Nanobody variants against an Allokutzneria universal stress protein

The surface this nanobody covers is a mostly helical patch on a universal stress protein family member from Allokutzneria. One helical stretch presents aromatic, aliphatic, acidic and basic side chains, with a tryptophan from another helix and some strand and loop residues nearby. All structures and outcomes here are computed predictions, and none comes from an experiment.

Target sequence: MPATAVVRVPEPRTGTRRPCARVVVGIDGSYWSDMALTWAARHASRTDADLRIVSRQDPNPLPGLLAASTGSRLLVLGCRGDQHRAFGLGALVLPVAGSARCDTLVVRGRWHAIAGHQGLVTAIINGGNQDTAVLRAANRIAKVYGSALRVHTRSDGNALDAVFRATDSDILVVARGDAARCGTVTRFALHHAPCPVLVVRQR

Starting nanobody: QVQLVESGGGLVQAGGSLRLSCAASGFAIKYFMMAWYRQAPGKEREWVAAILGLGGYAKYADSVKGRFTISRDNAKNTVYLQMNSLKPEDTAVYYCYVDKYYEYWGQGTQVTVSA

Residues are numbered sequentially along each chain, not by an antibody scheme. Each variant adds one mutation to the baseline, meaning the best design so far, and is compared with it. Mutations are always in the binder.

1. Lys100Leu replaces a CDR3 lysine that hydrogen bonds to target Ser45 and makes a backbone hydrogen bond to target Arg46. The predicted effect is negative, so the lysine stays. The variant cannot be placed reliably on the target. Leucine has no side-chain group for hydrogen bonding, and it may be a poor neighbour for this polar patch.

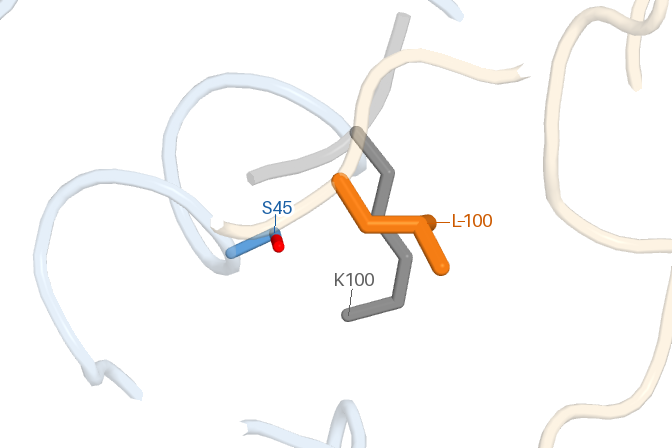
Lys100Leu beside target Ser45, with the old side chain in gray, the new one in orange and the target in blue. Each close-up shows one of several predicted models, with close polar atoms joined by dashes; the discussion ignores those that don't recur across predictions.

2. Tyr31Val changes the binder's CDR1 tyrosine, which rests against target Ile53. This variant scores below the baseline and is dropped. Its binding geometry is uncertain, but a reasonable guess is that valine, although hydrophobic, is too short to cover the nonpolar surface that the ring reaches.

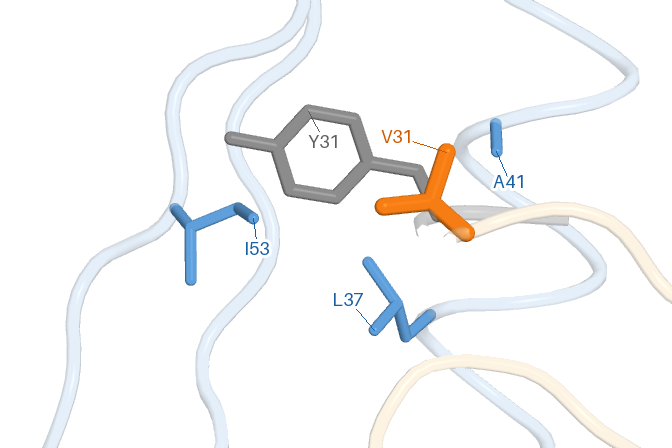
Binder mutation Tyr31Val with target Leu37, Ala41 and Ile53.

3. Tyr102Gly removes a CDR3 side chain that only grazes target Arg46. The modelled interaction gets weaker, and the baseline stands. No dependable pose emerges, and such a marginal contact hardly explains the loss. Glycine allows far more backbone freedom than other residues, so it may loosen the loop.

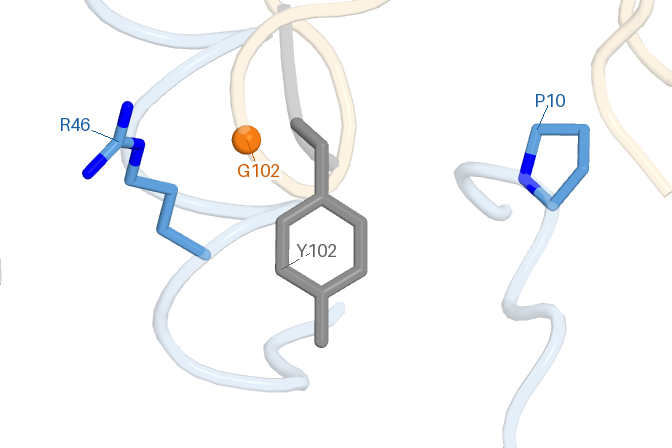
Tyr102Gly shown with target Pro10 and Arg46.

4. Leu52Ile moves the branch point of a CDR2 side chain lying against target Tyr31, Asp34, Met35 and Thr38. The predicted effect is positive, and this becomes the baseline. The binder shifts, with Ile52 contacting target Met35, Thr38 and Trp111, and binder Tyr57 gaining target Met35. Binder Tyr31 leaves target Ile53, binder Met33 leaves target Thr38, and binder Gly56 loses its backbone hydrogen bond to target Asp34. A better hydrophobic fit around CDR2 may outweigh those losses.

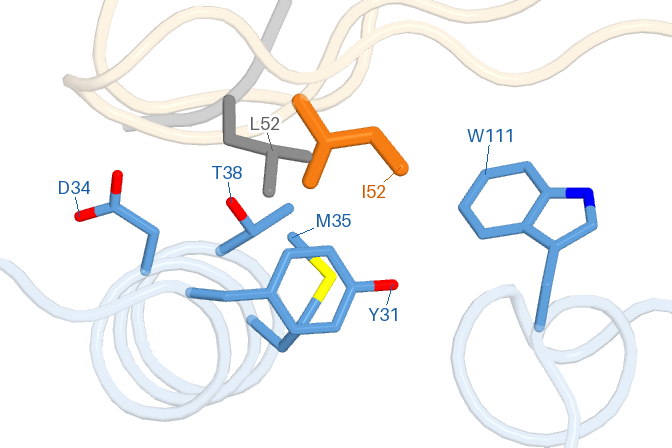
Leu52Ile among target Tyr31, Asp34, Met35, Thr38 and Trp111.

5. Tyr57Val swaps out the CDR2 ring that now lies across target Tyr31, Asp34 and Met35. The variant scores far below the baseline, so Tyr57 is kept. There is no trustworthy pose to inspect. Presumably a small branched side chain cannot supply the broad face that tyrosine lays on this part of the helix.

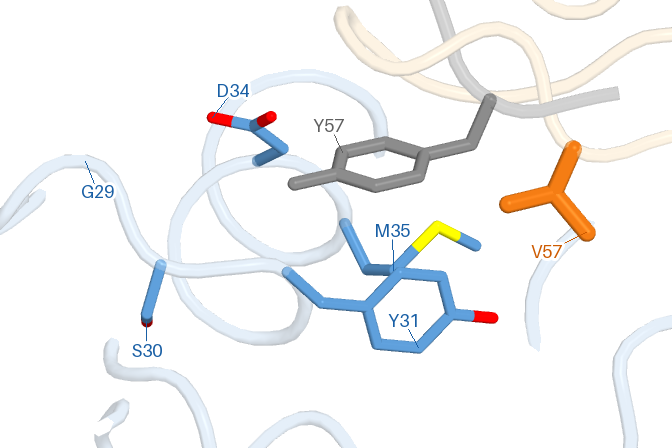
Tyr57Val with target Gly29, Ser30, Tyr31, Asp34 and Met35.

6. Tyr101Thr puts a small polar residue at a CDR3 position that currently makes a backbone hydrogen bond to target Ser45. The modelled interaction gets stronger, and the mutation is carried forward. Thr101 only brushes target Ser45 and Arg46. Meanwhile binder Ile52 loses contact with target Trp111, and binder Lys59 loses a hydrogen bond to target Tyr31. The contacts do not explain the gain, though the loop may accommodate a smaller residue more easily.

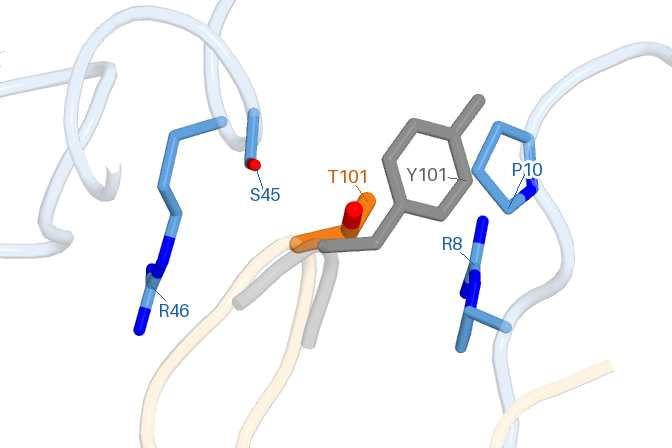
Tyr101Thr alongside target Arg8, Pro10, Ser45 and Arg46.

7. Tyr31Phe takes the hydroxyl off the binder's CDR1 tyrosine, which in this baseline sits against target Leu37. The predicted effect is roughly neutral, and the baseline keeps its tyrosine. Phenylalanine contacts the same leucine, suggesting that the ring does the useful work and the hydroxyl adds little.

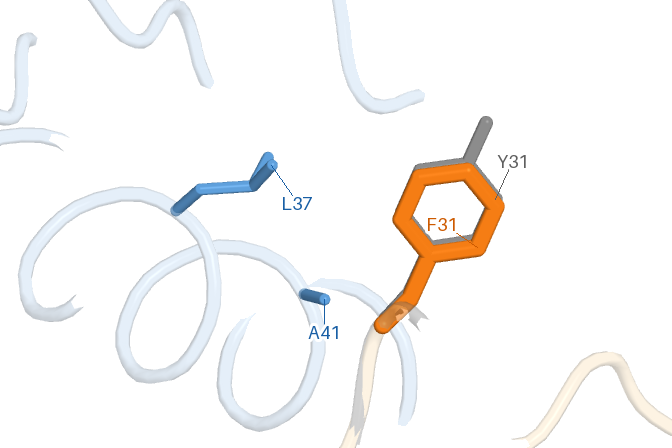
Binder mutation Tyr31Phe near target Leu37 and Ala41.

8. Tyr102Pro alters the CDR3 tyrosine that by now leans on target Arg8 and Val9. The modelled interaction gets much weaker, and proline is not adopted. The complex is too uncertain for new contacts to be assigned. Proline restricts backbone angles and lacks an amide hydrogen, either of which could distort the end of CDR3.

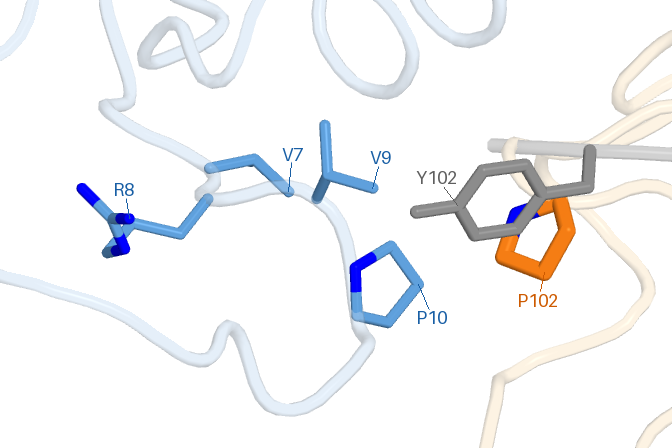
Tyr102Pro with target Val7, Arg8, Val9 and Pro10.

9. Tyr31Arg exchanges the binder's ring on target Leu37 for a long, positively charged side chain. Here the predicted effect is strongly negative, so tyrosine remains. No reliable placement is found. Burying a charge against nonpolar residues is costly, and together with the valine and phenylalanine results this points to a preference for a large aromatic group.

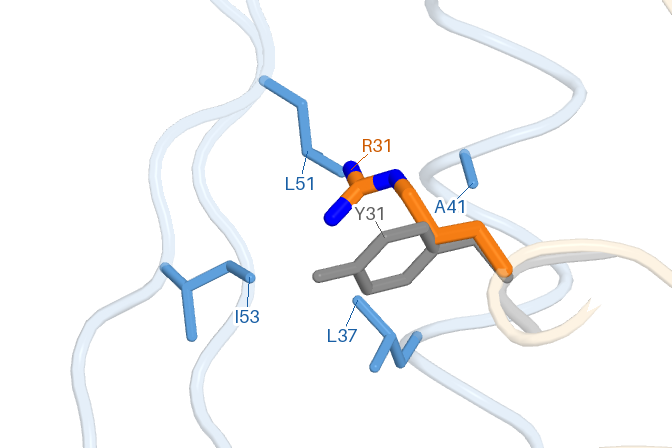
Binder mutation Tyr31Arg, with the variant laid onto the earlier design's pose, near target Leu37, Ala41, Leu51 and Ile53.

10. Phe32His changes the next CDR1 residue, whose ring contacts target Ala41 and Arg42. It scores far below the baseline and is set aside. Histidine still touches Ala41 but no longer packs against Arg42. Its smaller, more polar ring is probably a poorer match for the alanine methyl group and the hydrocarbon stem of the arginine.

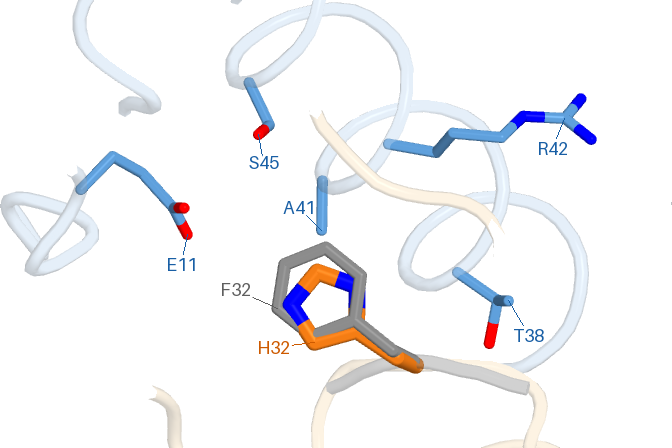
Phe32His among target Glu11, Thr38, Ala41, Arg42 and Ser45.

11. Asp99Leu substitutes a nonpolar side chain of similar shape for the CDR3 aspartate, which lies against target Arg42 and forms salt bridges with both Arg42 and Arg46. The modelled interaction becomes far weaker, and Asp99 stays. The variant has no well-defined pose. The likely cause is that the target's arginines lose their countercharge, which leucine cannot provide.

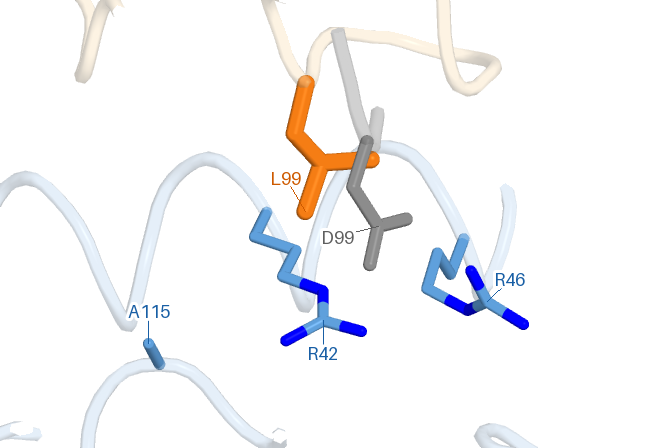
Asp99Leu shown with target Arg42, Arg46 and Ala115.

12. Tyr57Arg introduces a positive charge where the CDR2 tyrosine covers target Tyr31, Asp34 and Met35. The predicted effect is large and negative, leaving the baseline unchanged. Arg57 contacts target Tyr31 and Asp34, forms a salt bridge with that aspartate and hydrogen bonds to the backbone of target Gly29. However, the pose moves and this position no longer reaches Met35. Binder Gly55 also loses its backbone hydrogen bond to target Asp34, and binder Lys59 comes off target Trp111. The new polar contacts apparently cannot repay what is displaced.

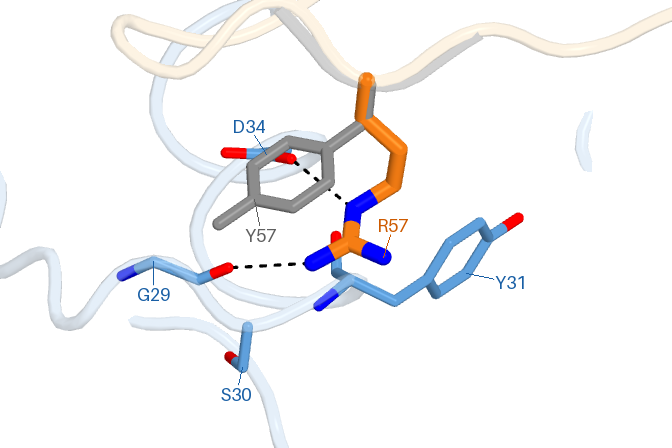
Tyr57Arg, with the old binder laid onto the new pose, beside target Gly29, Ser30, Tyr31 and Asp34.

13. Tyr102Arg introduces a positive charge where the CDR3 tyrosine meets target Arg8 and Val9. The variant scores above the baseline and replaces it. Arg102 makes only glancing contact with target Arg46, while binder Thr101 settles against target Ser45. The ring is evidently dispensable. Given the glycine and proline results, this position may mainly support the shape of the loop, with arginine perhaps helping to seat its neighbour.

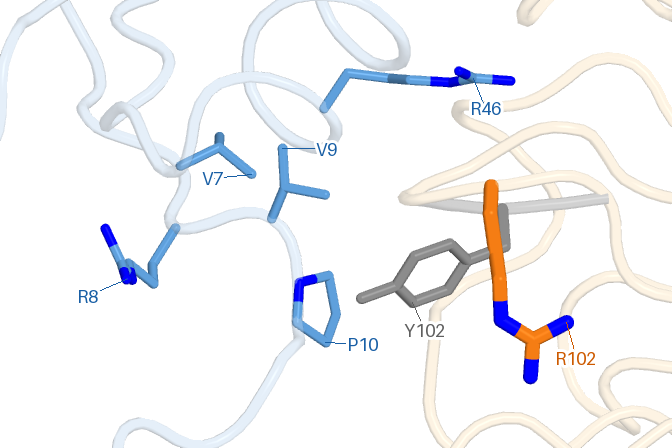
Tyr102Arg with target Val7, Arg8, Val9, Pro10 and Arg46.

14. Lys100Thr shortens and neutralizes the CDR3 lysine, which at this stage forms a salt bridge with target Glu11. The modelled interaction gets stronger, so threonine joins the baseline. It only skims target Arg42, Ser45 and Arg46, and those contacts do not account for the improvement. Removing a positive charge near the arginines may help. Leucine also removed it and scored lower, though in an earlier baseline, so being small and polar may matter too.

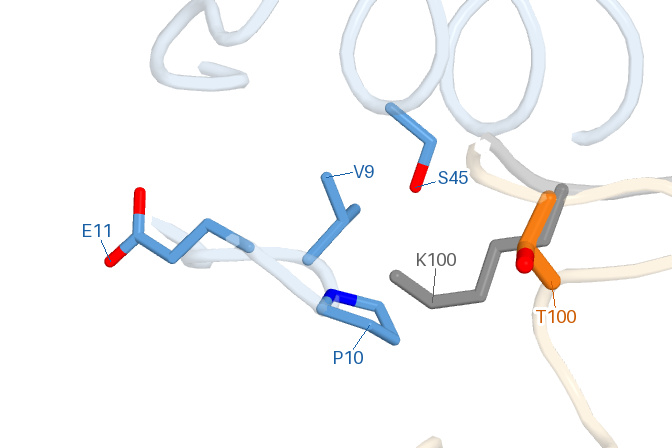
Lys100Thr alongside target Val9, Pro10, Glu11 and Ser45.

15. Phe32Asn places a small amide at the CDR1 position whose ring now contacts target Val9, Ala41, Arg42 and Ser45. The predicted effect is strongly negative, and phenylalanine is retained. Asparagine gives up that packing and just reaches target Thr38. As with histidine, the site seems to need more nonpolar bulk than the replacement offers.

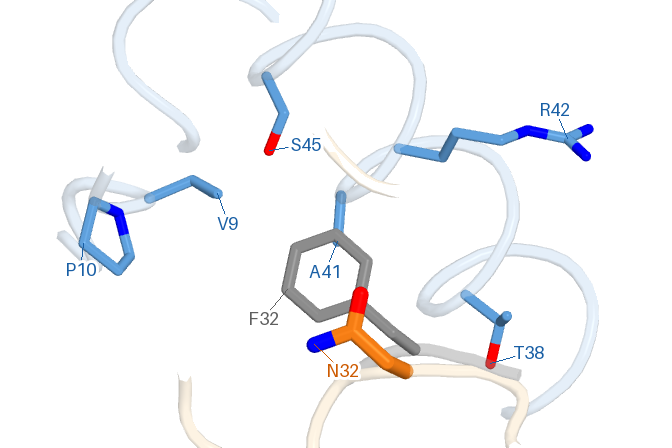
Phe32Asn among target Val9, Pro10, Thr38, Ala41, Arg42 and Ser45.

16. Met33Gln trades the CDR1 methionine, which lies against target Trp111 and Ala115, for a polar side chain of similar length. This scores below the baseline and is not kept. Glutamine holds on to Trp111 but loses Ala115. Methionine's flexible thioether probably suits this hydrophobic surface better than an amide, which must shed water to sit there.

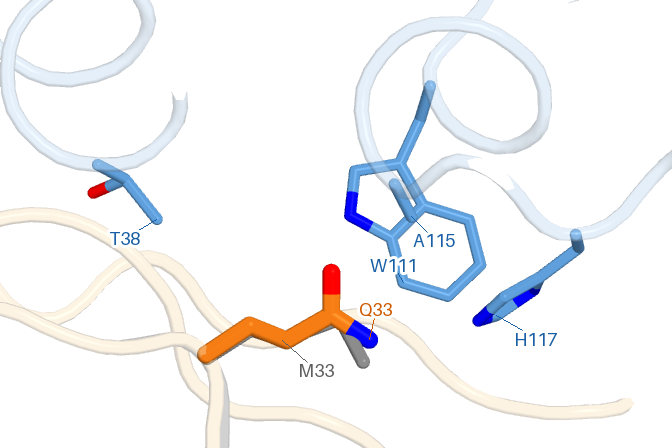
Met33Gln with target Thr38, Trp111, Ala115 and His117.

The best design overall carries Leu52Ile, Lys100Thr, Tyr101Thr and Tyr102Arg. It scores far above the starting nanobody, and its interface is predicted with confidence.

Final nanobody: QVQLVESGGGLVQAGGSLRLSCAASGFAIKYFMMAWYRQAPGKEREWVAAIIGLGGYAKYADSVKGRFTISRDNAKNTVYLQMNSLKPEDTAVYYCYVDTTREYWGQGTQVTVSA

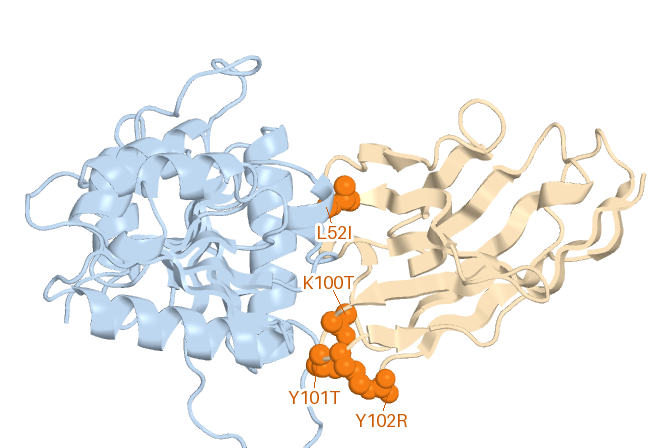
The whole final complex, with the target in pale blue, the binder in pale orange and the side chains that differ from the start as orange spheres.

For this target, the predictions favor a binder that lays aromatic and aliphatic side chains along the helical patch. In CDR1, that means tyrosine or phenylalanine at position 31 against target Leu37, phenylalanine at 32 against target Ala41 and Arg42, and methionine at 33 against target Trp111 and Ala115. In CDR2, they favor isoleucine over leucine at 52, beside target Met35 and Thr38, and tyrosine at 57 across target Tyr31, Asp34 and Met35. In the final model, binder Trp47, Ala50 and Lys59 also contact target Trp111, while binder Gly53 and Gly55 make backbone hydrogen bonds to target Thr38 and Asp34, respectively. No variant tests those positions.

In CDR3, the predictions favor keeping Asp99 paired with target Arg42 and Arg46, followed by small polar threonines at 100 and 101 and arginine at 102. They disfavor leucine at 99 or 100, glycine or proline at 102, valine or arginine at 31 or 57, and polar replacements at 32 or 33. Across these variants, they favor preserving the hydrophobic packing and the Asp99 charge pairing over holding a salt bridge to target Glu11 or adding one to target Asp34.